# Reading a nanobody interface through its side chains

The target is a DUF5640 domain-containing protein from Flavobacteriaceae: MKKIILLLLTTLILTSFNEYPTSEFSIVGKWKGEDEKDIGYITFQDDGYAYFEFQGQIIGGKEFVVNGKKGTMTYEVNYLKTPIEIDIIVQKIESGEINKLLCIVENIEKNVIKLQMDFNGNRPIEFDDKETKIFND

The starting binder is a 119-residue nanobody (VHH): EVQLVESGGGVVQPGGSLRLSCAASGFTLGSYNMYWYRQAAGIERELIASIYADGSTDYVDSVKGRFTISRDNSENTMYLQMNSLRAEDTGLYYCATHEFLDFQFVLVWGQGTLVTVSS

Co-folded model of the target and the binder:
Amino acid sequence: MKKIILLLLTTLILTSFNEYPTSEFSIVGKWKGEDEKDIGYITFQDDGYAYFEFQGQIIGGKEFVVNGKKGTMTYEVNYLKTPIEIDIIVQKIESGEINKLLCIVENIEKNVIKLQMDFNGNRPIEFDDKETKIFND
Amino acid sequence: EVQLVESGGGVVQPGGSLRLSCAASGFTLGSYNMYWYRQAAGIERELIASIYADGSTDYVDSVKGRFTISRDNSENTMYLQMNSLRAEDTGLYYCATHEFLDFQFVLVWGQGTLVTVSS
Repeated sequence: MKKIILLLLTTLILTSFNEYPTSEFSIVGKWKGEDEKDIGYITFQDDGYAYFEFQGQIIGGKEFVVNGKKGTMTYEVNYLKTPIEIDIIVQKIESGEINKLLCIVENIEKNVIKLQMDFNGNRPIEFDDKETKIFND
Repeated sequence: EVQLVESGGGVVQPGGSLRLSCAASGFTLGSYNMYWYRQAAGIERELIASIYADGSTDYVDSVKGRFTISRDNSENTMYLQMNSLRAEDTGLYYCATHEFLDFQFVLVWGQGTLVTVSS
């Protein structure tokens, strides 16, 4: 009696563990704009820094210079949201001022994402066909 | 300083034509993707035409075949030729570009130019 009950409990535990969902998607990598011509690519590094090729110029990373002033660009991802939320965080190093680009992302194929950014400081809550851009790894 | 100034709006009868201008300063217009938006009263701004740095163009269906976007890089100016105008074309027309200014991603546009299509 006790041995049979113990065996059933271990089977239940293993079954539940095997059914636990895991996240396979990571935003880390270099994503090239397919139809987006203002943004050539976006790179999300595994150390938390981000880079853009924006209108033919590379901006971002740990330290970059615009008009003689220094900045840093990082990112934060919330994979637990649907759609997934990304914050691109730009800080002026000298003043400490922070500006954010608020995005949503969805992995639509293994190496393909759709991304929507709001240039007005609001988090997009759903994809809009006119504002959504396709990026490939 | 990046600036865009729209002009050429006015009152026109249905079936008429107007040519809008977008004068750019503080950047070289021909190196950037440029856009025309319009805004009818009480509605969000609508992208209607694009001209890309490589010279290619794109239009929404409602203006395709009637409107032509172009630019003159020697004048640093973009244009919107509007033909066969309709009442639903009435609104404020903006030219726009994306920029990274002062460590912030922004959409830059001017004050707009008013187009009124009425009998």

The site combines hydrophobic strand residues, including target F52, F54, I59, F64, M73 and V90, with loops carrying target E36, K37, D38, Q55 and F119. The nanobody meets the strands with its third binding loop, CDR3, while CDR1 and CDR2 face the polar loops. Numbering is sequential along each chain and follows no antibody scheme.

Every structure and effect described here is computed, and none is measured. Each candidate is made from the best design so far, called the reference, and compared with it. Substitutions carry forward only when a candidate becomes the reference.

## 1. What does F to G at position 103 do?

Result: The substitution is predicted to be deleterious. In CDR3, binder F103 rests against target F64, V66, K69, K70, G71, V90 and K92 and makes a backbone hydrogen bond to target N99. With glycine, the nanobody adopts a different pose in which this position only grazes target L101 and F119. The ring probably helps fix where the loop sits.

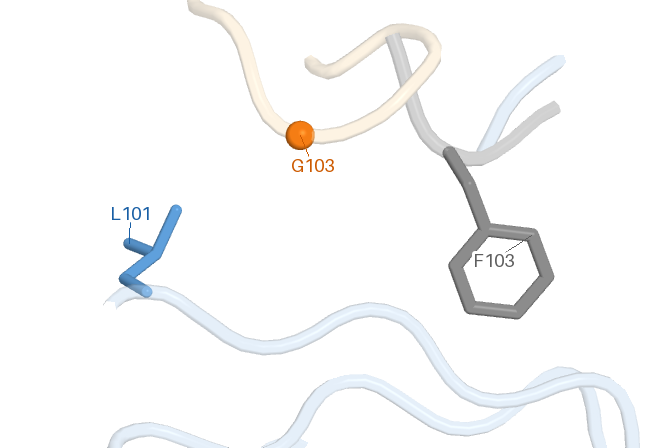
F to G at position 103 near target L101, with the old binder laid onto the new pose, the old side chain in gray, the new residue in orange and the target in blue. Only one of the repeated predictions is pictured each time, with dashes for its possible hydrogen bonds; the description keeps to bonds found in a majority of the models.

## 2. How does L to N at position 107 fare?

Result: This candidate is predicted to bind more weakly. Binder L107, in CDR3, only brushes target F119, yet with the polar asparagine the nanobody cannot be placed reliably. So light a contact does not readily explain the loss.

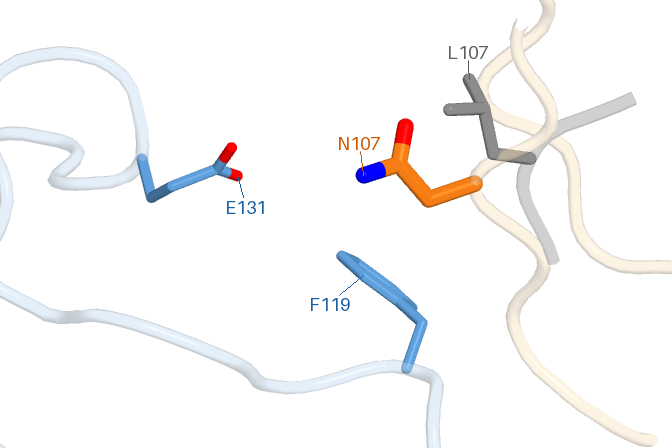
L to N at position 107, with target F119 and E131.

## 3. What about N to E at position 33 with F to I at position 100?

Result: The pair gives a large predicted loss, with no dependable binding pose. In the reference, CDR1's N33 hydrogen bonds to target D38, and CDR3's F100 lies against target F54, I59, F64 and V90. Glutamate may repel the aspartate, and isoleucine may cover the hydrophobic patch less well than a ring. Either or both could be responsible.

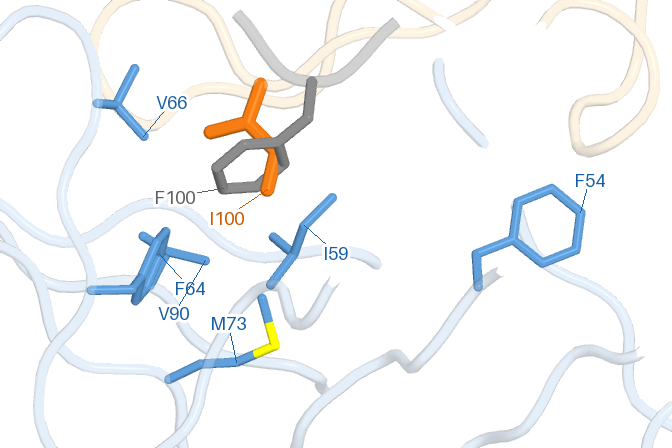
F to I at position 100, with target F54, I59, F64 and V90.

## 4. What follows from E to M at position 99 with L to N at position 107?

Result: This candidate is predicted to bind much more tightly and becomes the reference. In CDR3, binder N107 now sits against target F119 and hydrogen bonds to target N120, which a leucine side chain cannot do. Binder M99, like the glutamate before it, only skims target F54 and Q55.

The methionine is all that separates this candidate from candidate 2, so it matters, at least alongside the asparagine. Its contacts do not show why, though removing a charge might help the loop settle.

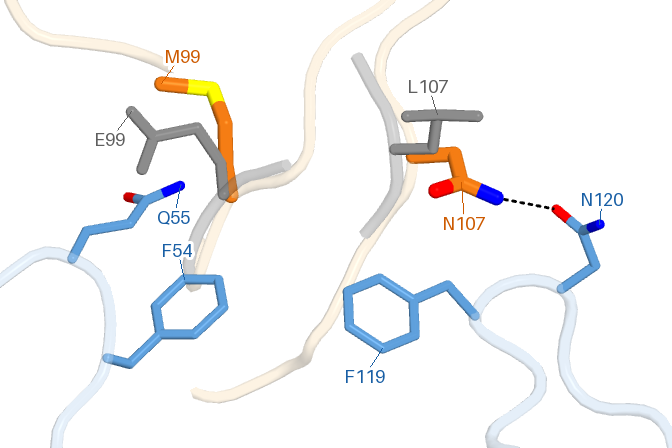
E to M at position 99 and L to N at position 107, with target F54, Q55, F119 and N120.

## 5. What about Y to H at position 35, D to S at position 54 and N to S at position 107?

Result: The combination is computed to be favorable, and all three substitutions carry forward. In CDR2, position 54 trades a salt bridge with target K37 for a hydrogen bond to target E36. Binder Y52 gains contact with that glutamate, and binder N33 shifts a hydrogen bond from the backbone of target K37 to that of E36.

Meanwhile, CDR1's position 35 loses its hydrogen bond to target D38, and position 107 loses its bond to target N120. A neutral serine may suit the largely acidic loop better than aspartate does, but no substitution is isolated here.

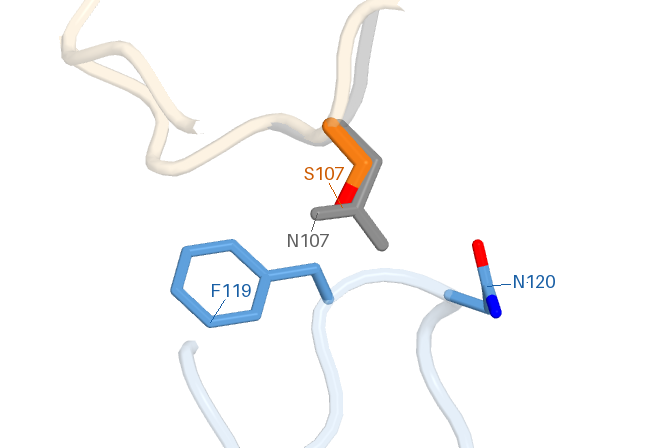
N to S at position 107, with target F119 and N120.

## 6. How do H to L at position 98 and F to R at position 103 fare?

Result: Together they are predicted to be very harmful. In the reference, CDR3's H98 contacts target F119 and makes a backbone hydrogen bond to target Q55, while binder F103 covers the strands. The candidate has no trustworthy pose. A charge in place of that ring is a plausible cause, though leucine could contribute.

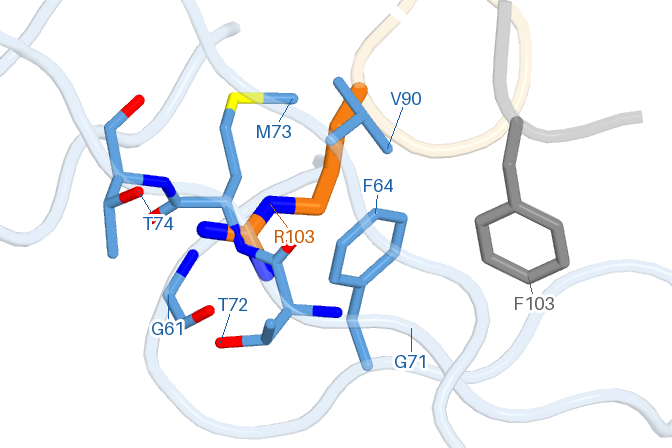
F to R at position 103, laid onto the reference pose, with target F64, G71, M73 and V90.

## 7. What does T to N at position 97 do?

Result: The substitution is predicted to be neutral and is not kept. Binder T97, at the base of CDR3, scarcely reaches target Q55, and asparagine makes no consistent contact. Binder N33 also loses its backbone hydrogen bond to target Q55, apparently at little cost.

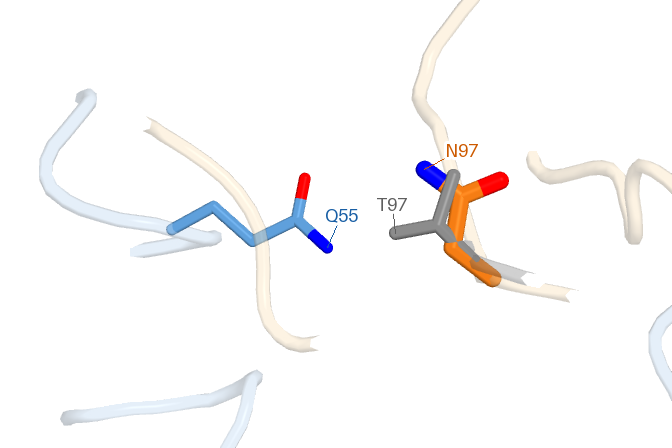
T to N at position 97, with target Q55.

## 8. What happens with F to R at position 103 alone?

Result: The predicted loss is large. The binder ring's contacts with target F64, V66, V90 and their neighbors give way to an uncertain pose. Arginine is flexible and positive, probably a poor match for a hydrophobic surface bordered by target K69, K70 and K92. This substitution alone could account for candidate 6.

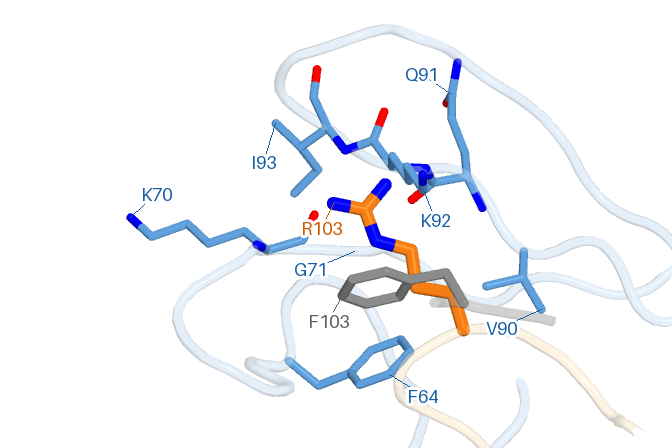
F to R at position 103, laid onto the reference pose, with target F64, K70, V90 and K92.

## 9. What about H to I at position 98 with F to R at position 103?

Result: The pair is computed to be strongly unfavorable. Isoleucine offers a branched hydrophobic group where histidine meets target F119, but no reliable complex emerges. Since the arginine is damaging by itself, this says little about isoleucine.

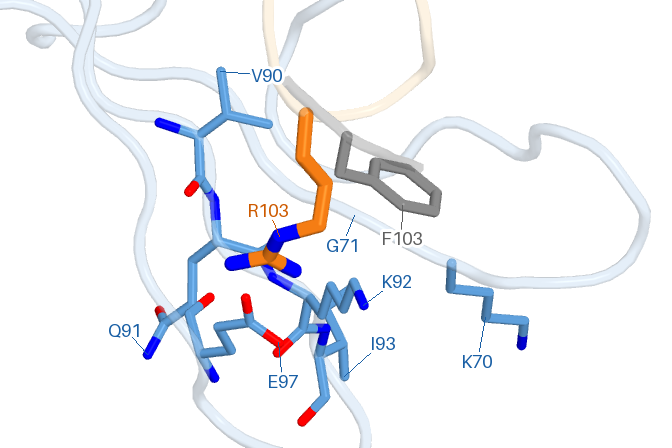
F to R at position 103, laid onto the reference pose, with target K70, V90, K92 and E97.

## 10. What follows from M to E at position 99, F to R at position 103 and S to L at position 107?

Result: This candidate is predicted to bind far more weakly. Binder M99 and S107, lightly touching target F54 and F119 respectively, revert to their starting identities, and the ring at 103 is lost. The pose is unresolved, and any cost of the reversions cannot be separated from the arginine's.

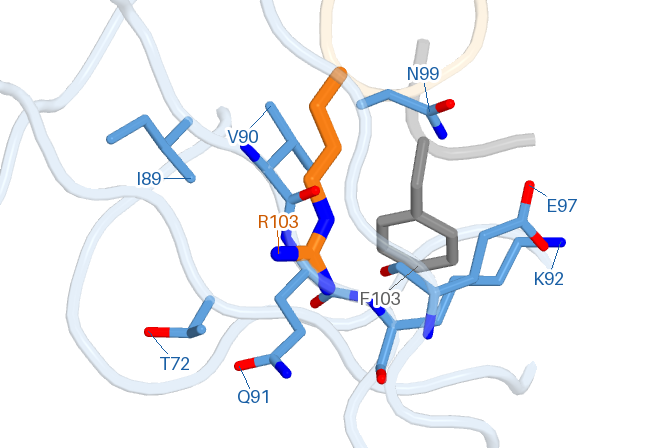
F to R at position 103, laid onto the reference pose, with target V90, K92, E97 and N99.

## 11. How do S to R at position 31, F to L at position 100 and F to Y at position 103 fare?

Result: The set is predicted to be strongly deleterious. Position 31 in CDR1 stays peripheral, grazing target Q55 and now Q57. Binder Y103 keeps the phenylalanine's contacts and adds hydrogen bonds to the backbone of target F64, V66, K69 and G71, while binder F105 gains contact with target V90.

Binder L100, however, makes only glancing contacts where phenylalanine presses against target F54, I59, F64, M73 and V90. That lost packing is a likely cause, although burying tyrosine's hydroxyl could also cost something. Extra hydrogen bonds do not guarantee a better design.

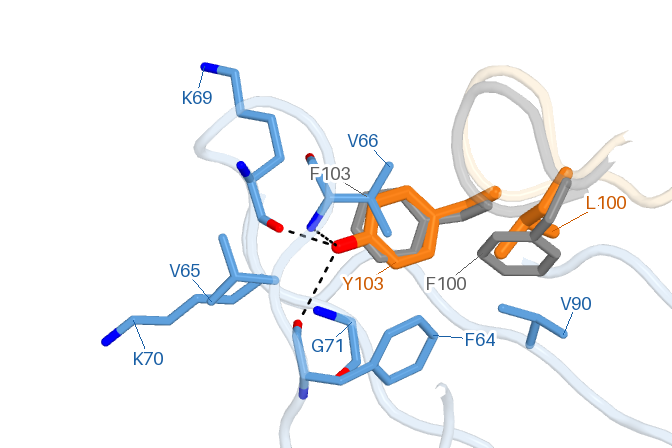
F to Y at position 103 and F to L at position 100, with target F64, V66, K69, G71 and V90.

## 12. What does H to Y at position 35 do?

Result: The substitution is predicted to be beneficial, making this the reference. Histidine hardly reaches target D38, whereas the longer tyrosine rests against it and restores the hydrogen bond. This suggests that candidate 5 gains through one or both serines, in spite of its histidine.

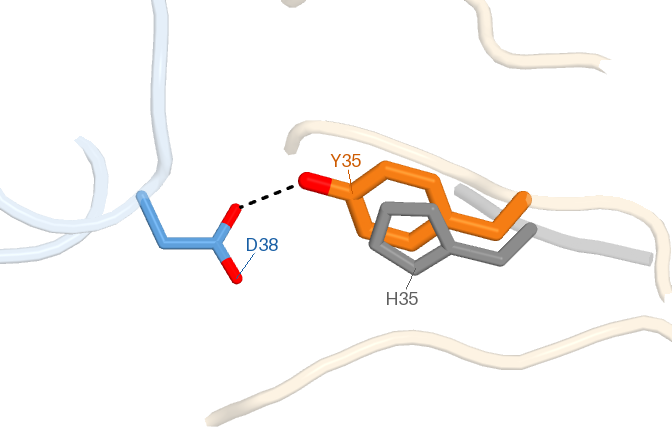
H to Y at position 35, with target D38.

## 13. What about M to Q at position 99, F to G at position 103 and Q to G at position 104?

Result: A large predicted loss follows, and the nanobody's placement is uncertain. Binder M99 has little direct contact to lose, but the glycines remove both the ring at 103 and the binder Q104 side chain beside target N99. Adjacent glycines may also make CDR3 too flexible to hold its shape.

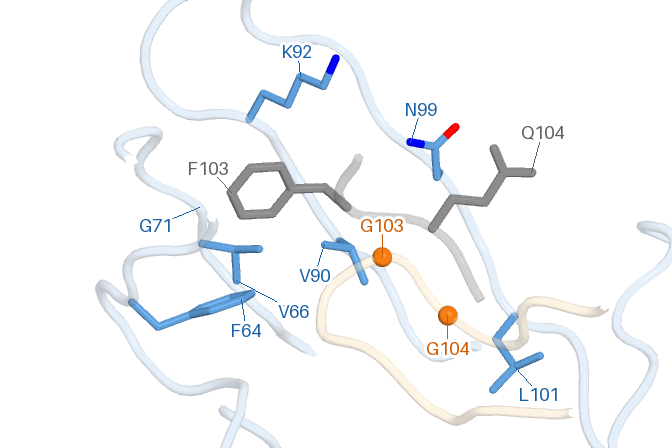
F to G at position 103 and Q to G at position 104, laid onto the reference pose, with target F64, V90, K92 and N99.

## 14. How do H to R at position 98 and S to V at position 107 fare?

Result: The pair is predicted to be harmless but no better, so the reference stands. Binder R98 keeps histidine's contacts with target Q55 and F119, adding a salt bridge to target D38 and packing against target F54. Valine meets target F119 more fully than serine does. The added contacts bring no clear gain, perhaps because stripping water from the charged groups offsets them.

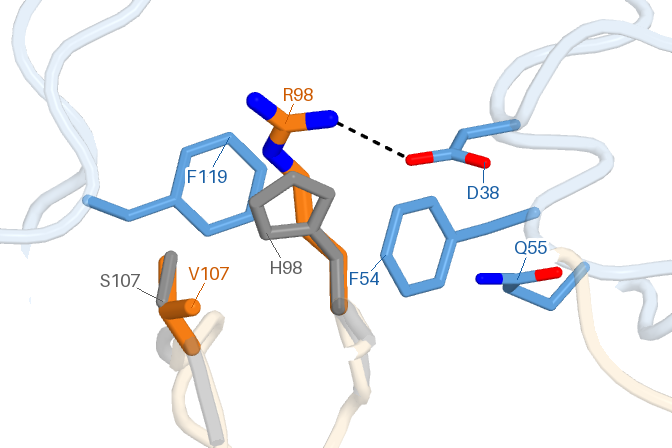
H to R at position 98 and S to V at position 107, with target D38, F54, Q55 and F119.

## 15. What follows from H to L at position 98 with F to E at position 103?

Result: The combination is computed to be highly unfavorable. With no credible pose, the old contacts at target Q55, F119 and the strands have no identifiable replacement. Glutamate might seem suited to the nearby target lysines, but this spot appears to need a nonpolar ring. Leucine's share remains unknown.

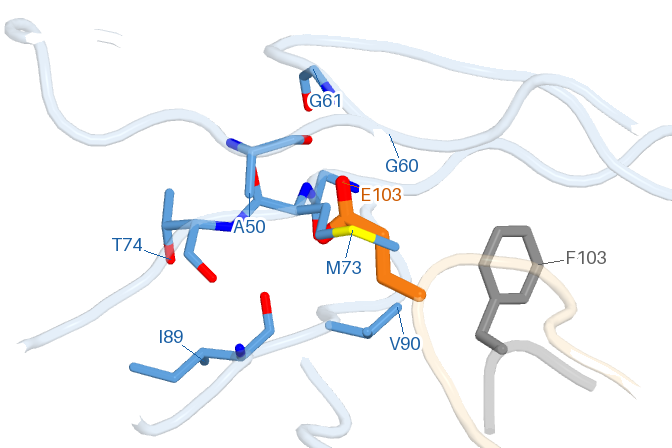
F to E at position 103, laid onto the reference pose, with target T72, M73, I89 and V90.

## 16. What about S to W at position 54 with S to G at position 107?

Result: This candidate is predicted to bind more weakly. Tryptophan lies against target E36 but gives up serine's hydrogen bond to it. Glycine forms a backbone-to-backbone hydrogen bond with target F119, and binder H98 gains a hydrogen bond to target D38. A bulky ring beside a charge, or a looser CDR3, may outweigh those additions.

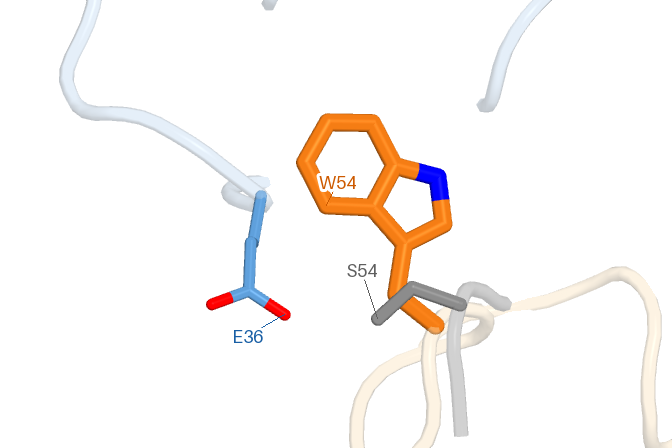
S to W at position 54, with target E36.

## 17. How do Y to S at position 32, F to G at position 100 and S to L at position 107 fare?

Result: They are predicted to be severely harmful, leaving no convincing pose. CDR1 loses the ring that leans on target Q55, and CDR3 loses the ring spanning target F54, I59, F64, V66, M73 and V90. Leucine returns near target F119. The loss fits an important role for binder F100, though that residue is never changed alone.

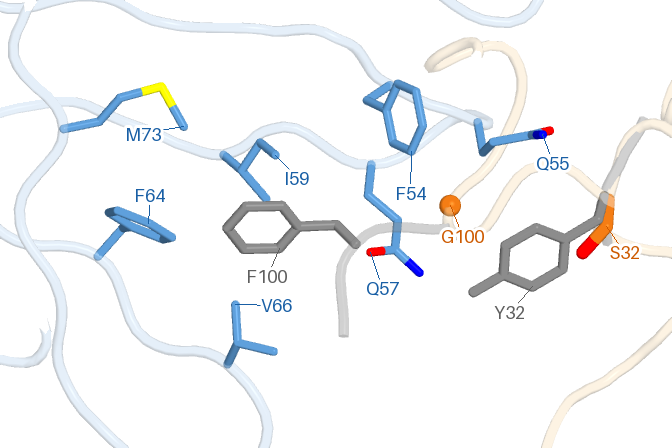
F to G at position 100 and Y to S at position 32, laid onto the reference pose, with target F54, Q55, I59 and F64.

## 18. What follows from Y to N at position 35 with H to W at position 98?

Result: The pair gives a predicted loss. Tryptophan keeps histidine's contacts and spreads onto target D38, I39, F54, M117 and K133. The short asparagine, though, loses tyrosine's hold on target D38. Binder N33 also loses its backbone hydrogen bond to target Q55, and binder F100 its packing against target M73. Candidate 12 points to the missing tyrosine, but tryptophan may also displace its neighbors.

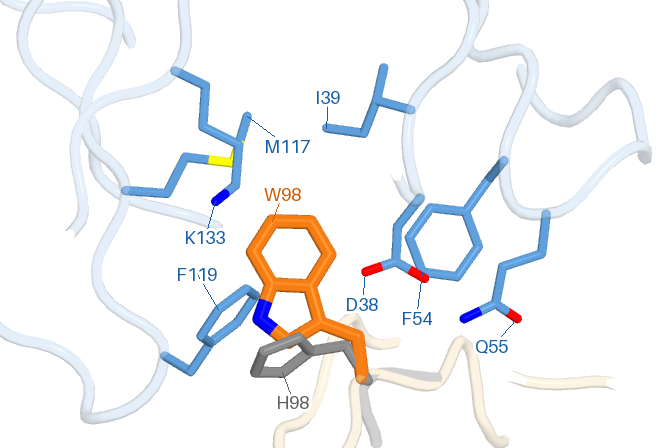
H to W at position 98, with target D38, I39, F54, M117, F119 and K133.

## The best design and what the target wants

Candidate 12 is the best of the series: EVQLVESGGGVVQPGGSLRLSCAASGFTLGSYNMYWYRQAAGIERELIASIYASGSTDYVDSVKGRFTISRDNSENTMYLQMNSLRAEDTGLYYCATHMFLDFQFVSVWGQGTLVTVSS

It is predicted to bind much more tightly than the start, from which it differs by D to S at position 54, E to M at position 99 and L to S at position 107. Its interface is modelled with confidence.

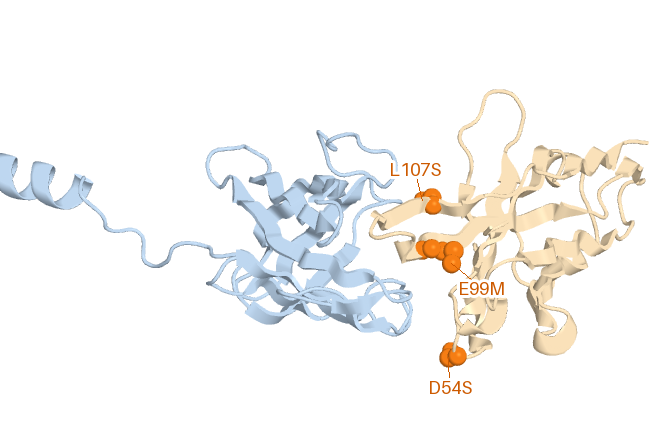
The final complex, with the target in pale blue, the binder in pale orange and the side chains that differ from the start as orange spheres.

The predictions favor a CDR3 that lays phenylalanines across the target's hydrophobic strands. The evidence is most direct for binder F103, while that for F100 comes from combined substitutions. Binder F105 covers target F52, F54, I59, M73, L101 and F119, and binder D102 forms a salt bridge with target K92, but neither is varied.

At the target's E36 to D38 loop, the predictions favor neutral hydrogen-bonding side chains: tyrosine at binder position 35, accompanied by N33, Y52, S54 and S56. Methionine is preferred to glutamate at binder position 99 despite little contact, and the choice at 107 appears to depend on its surroundings.

The changes to avoid are glycine or a charge at binder position 103 and, less certainly, a smaller side chain at 100. Added contacts elsewhere are not predicted to make up for losing that aromatic packing or the tyrosine's hydrogen bond to target D38.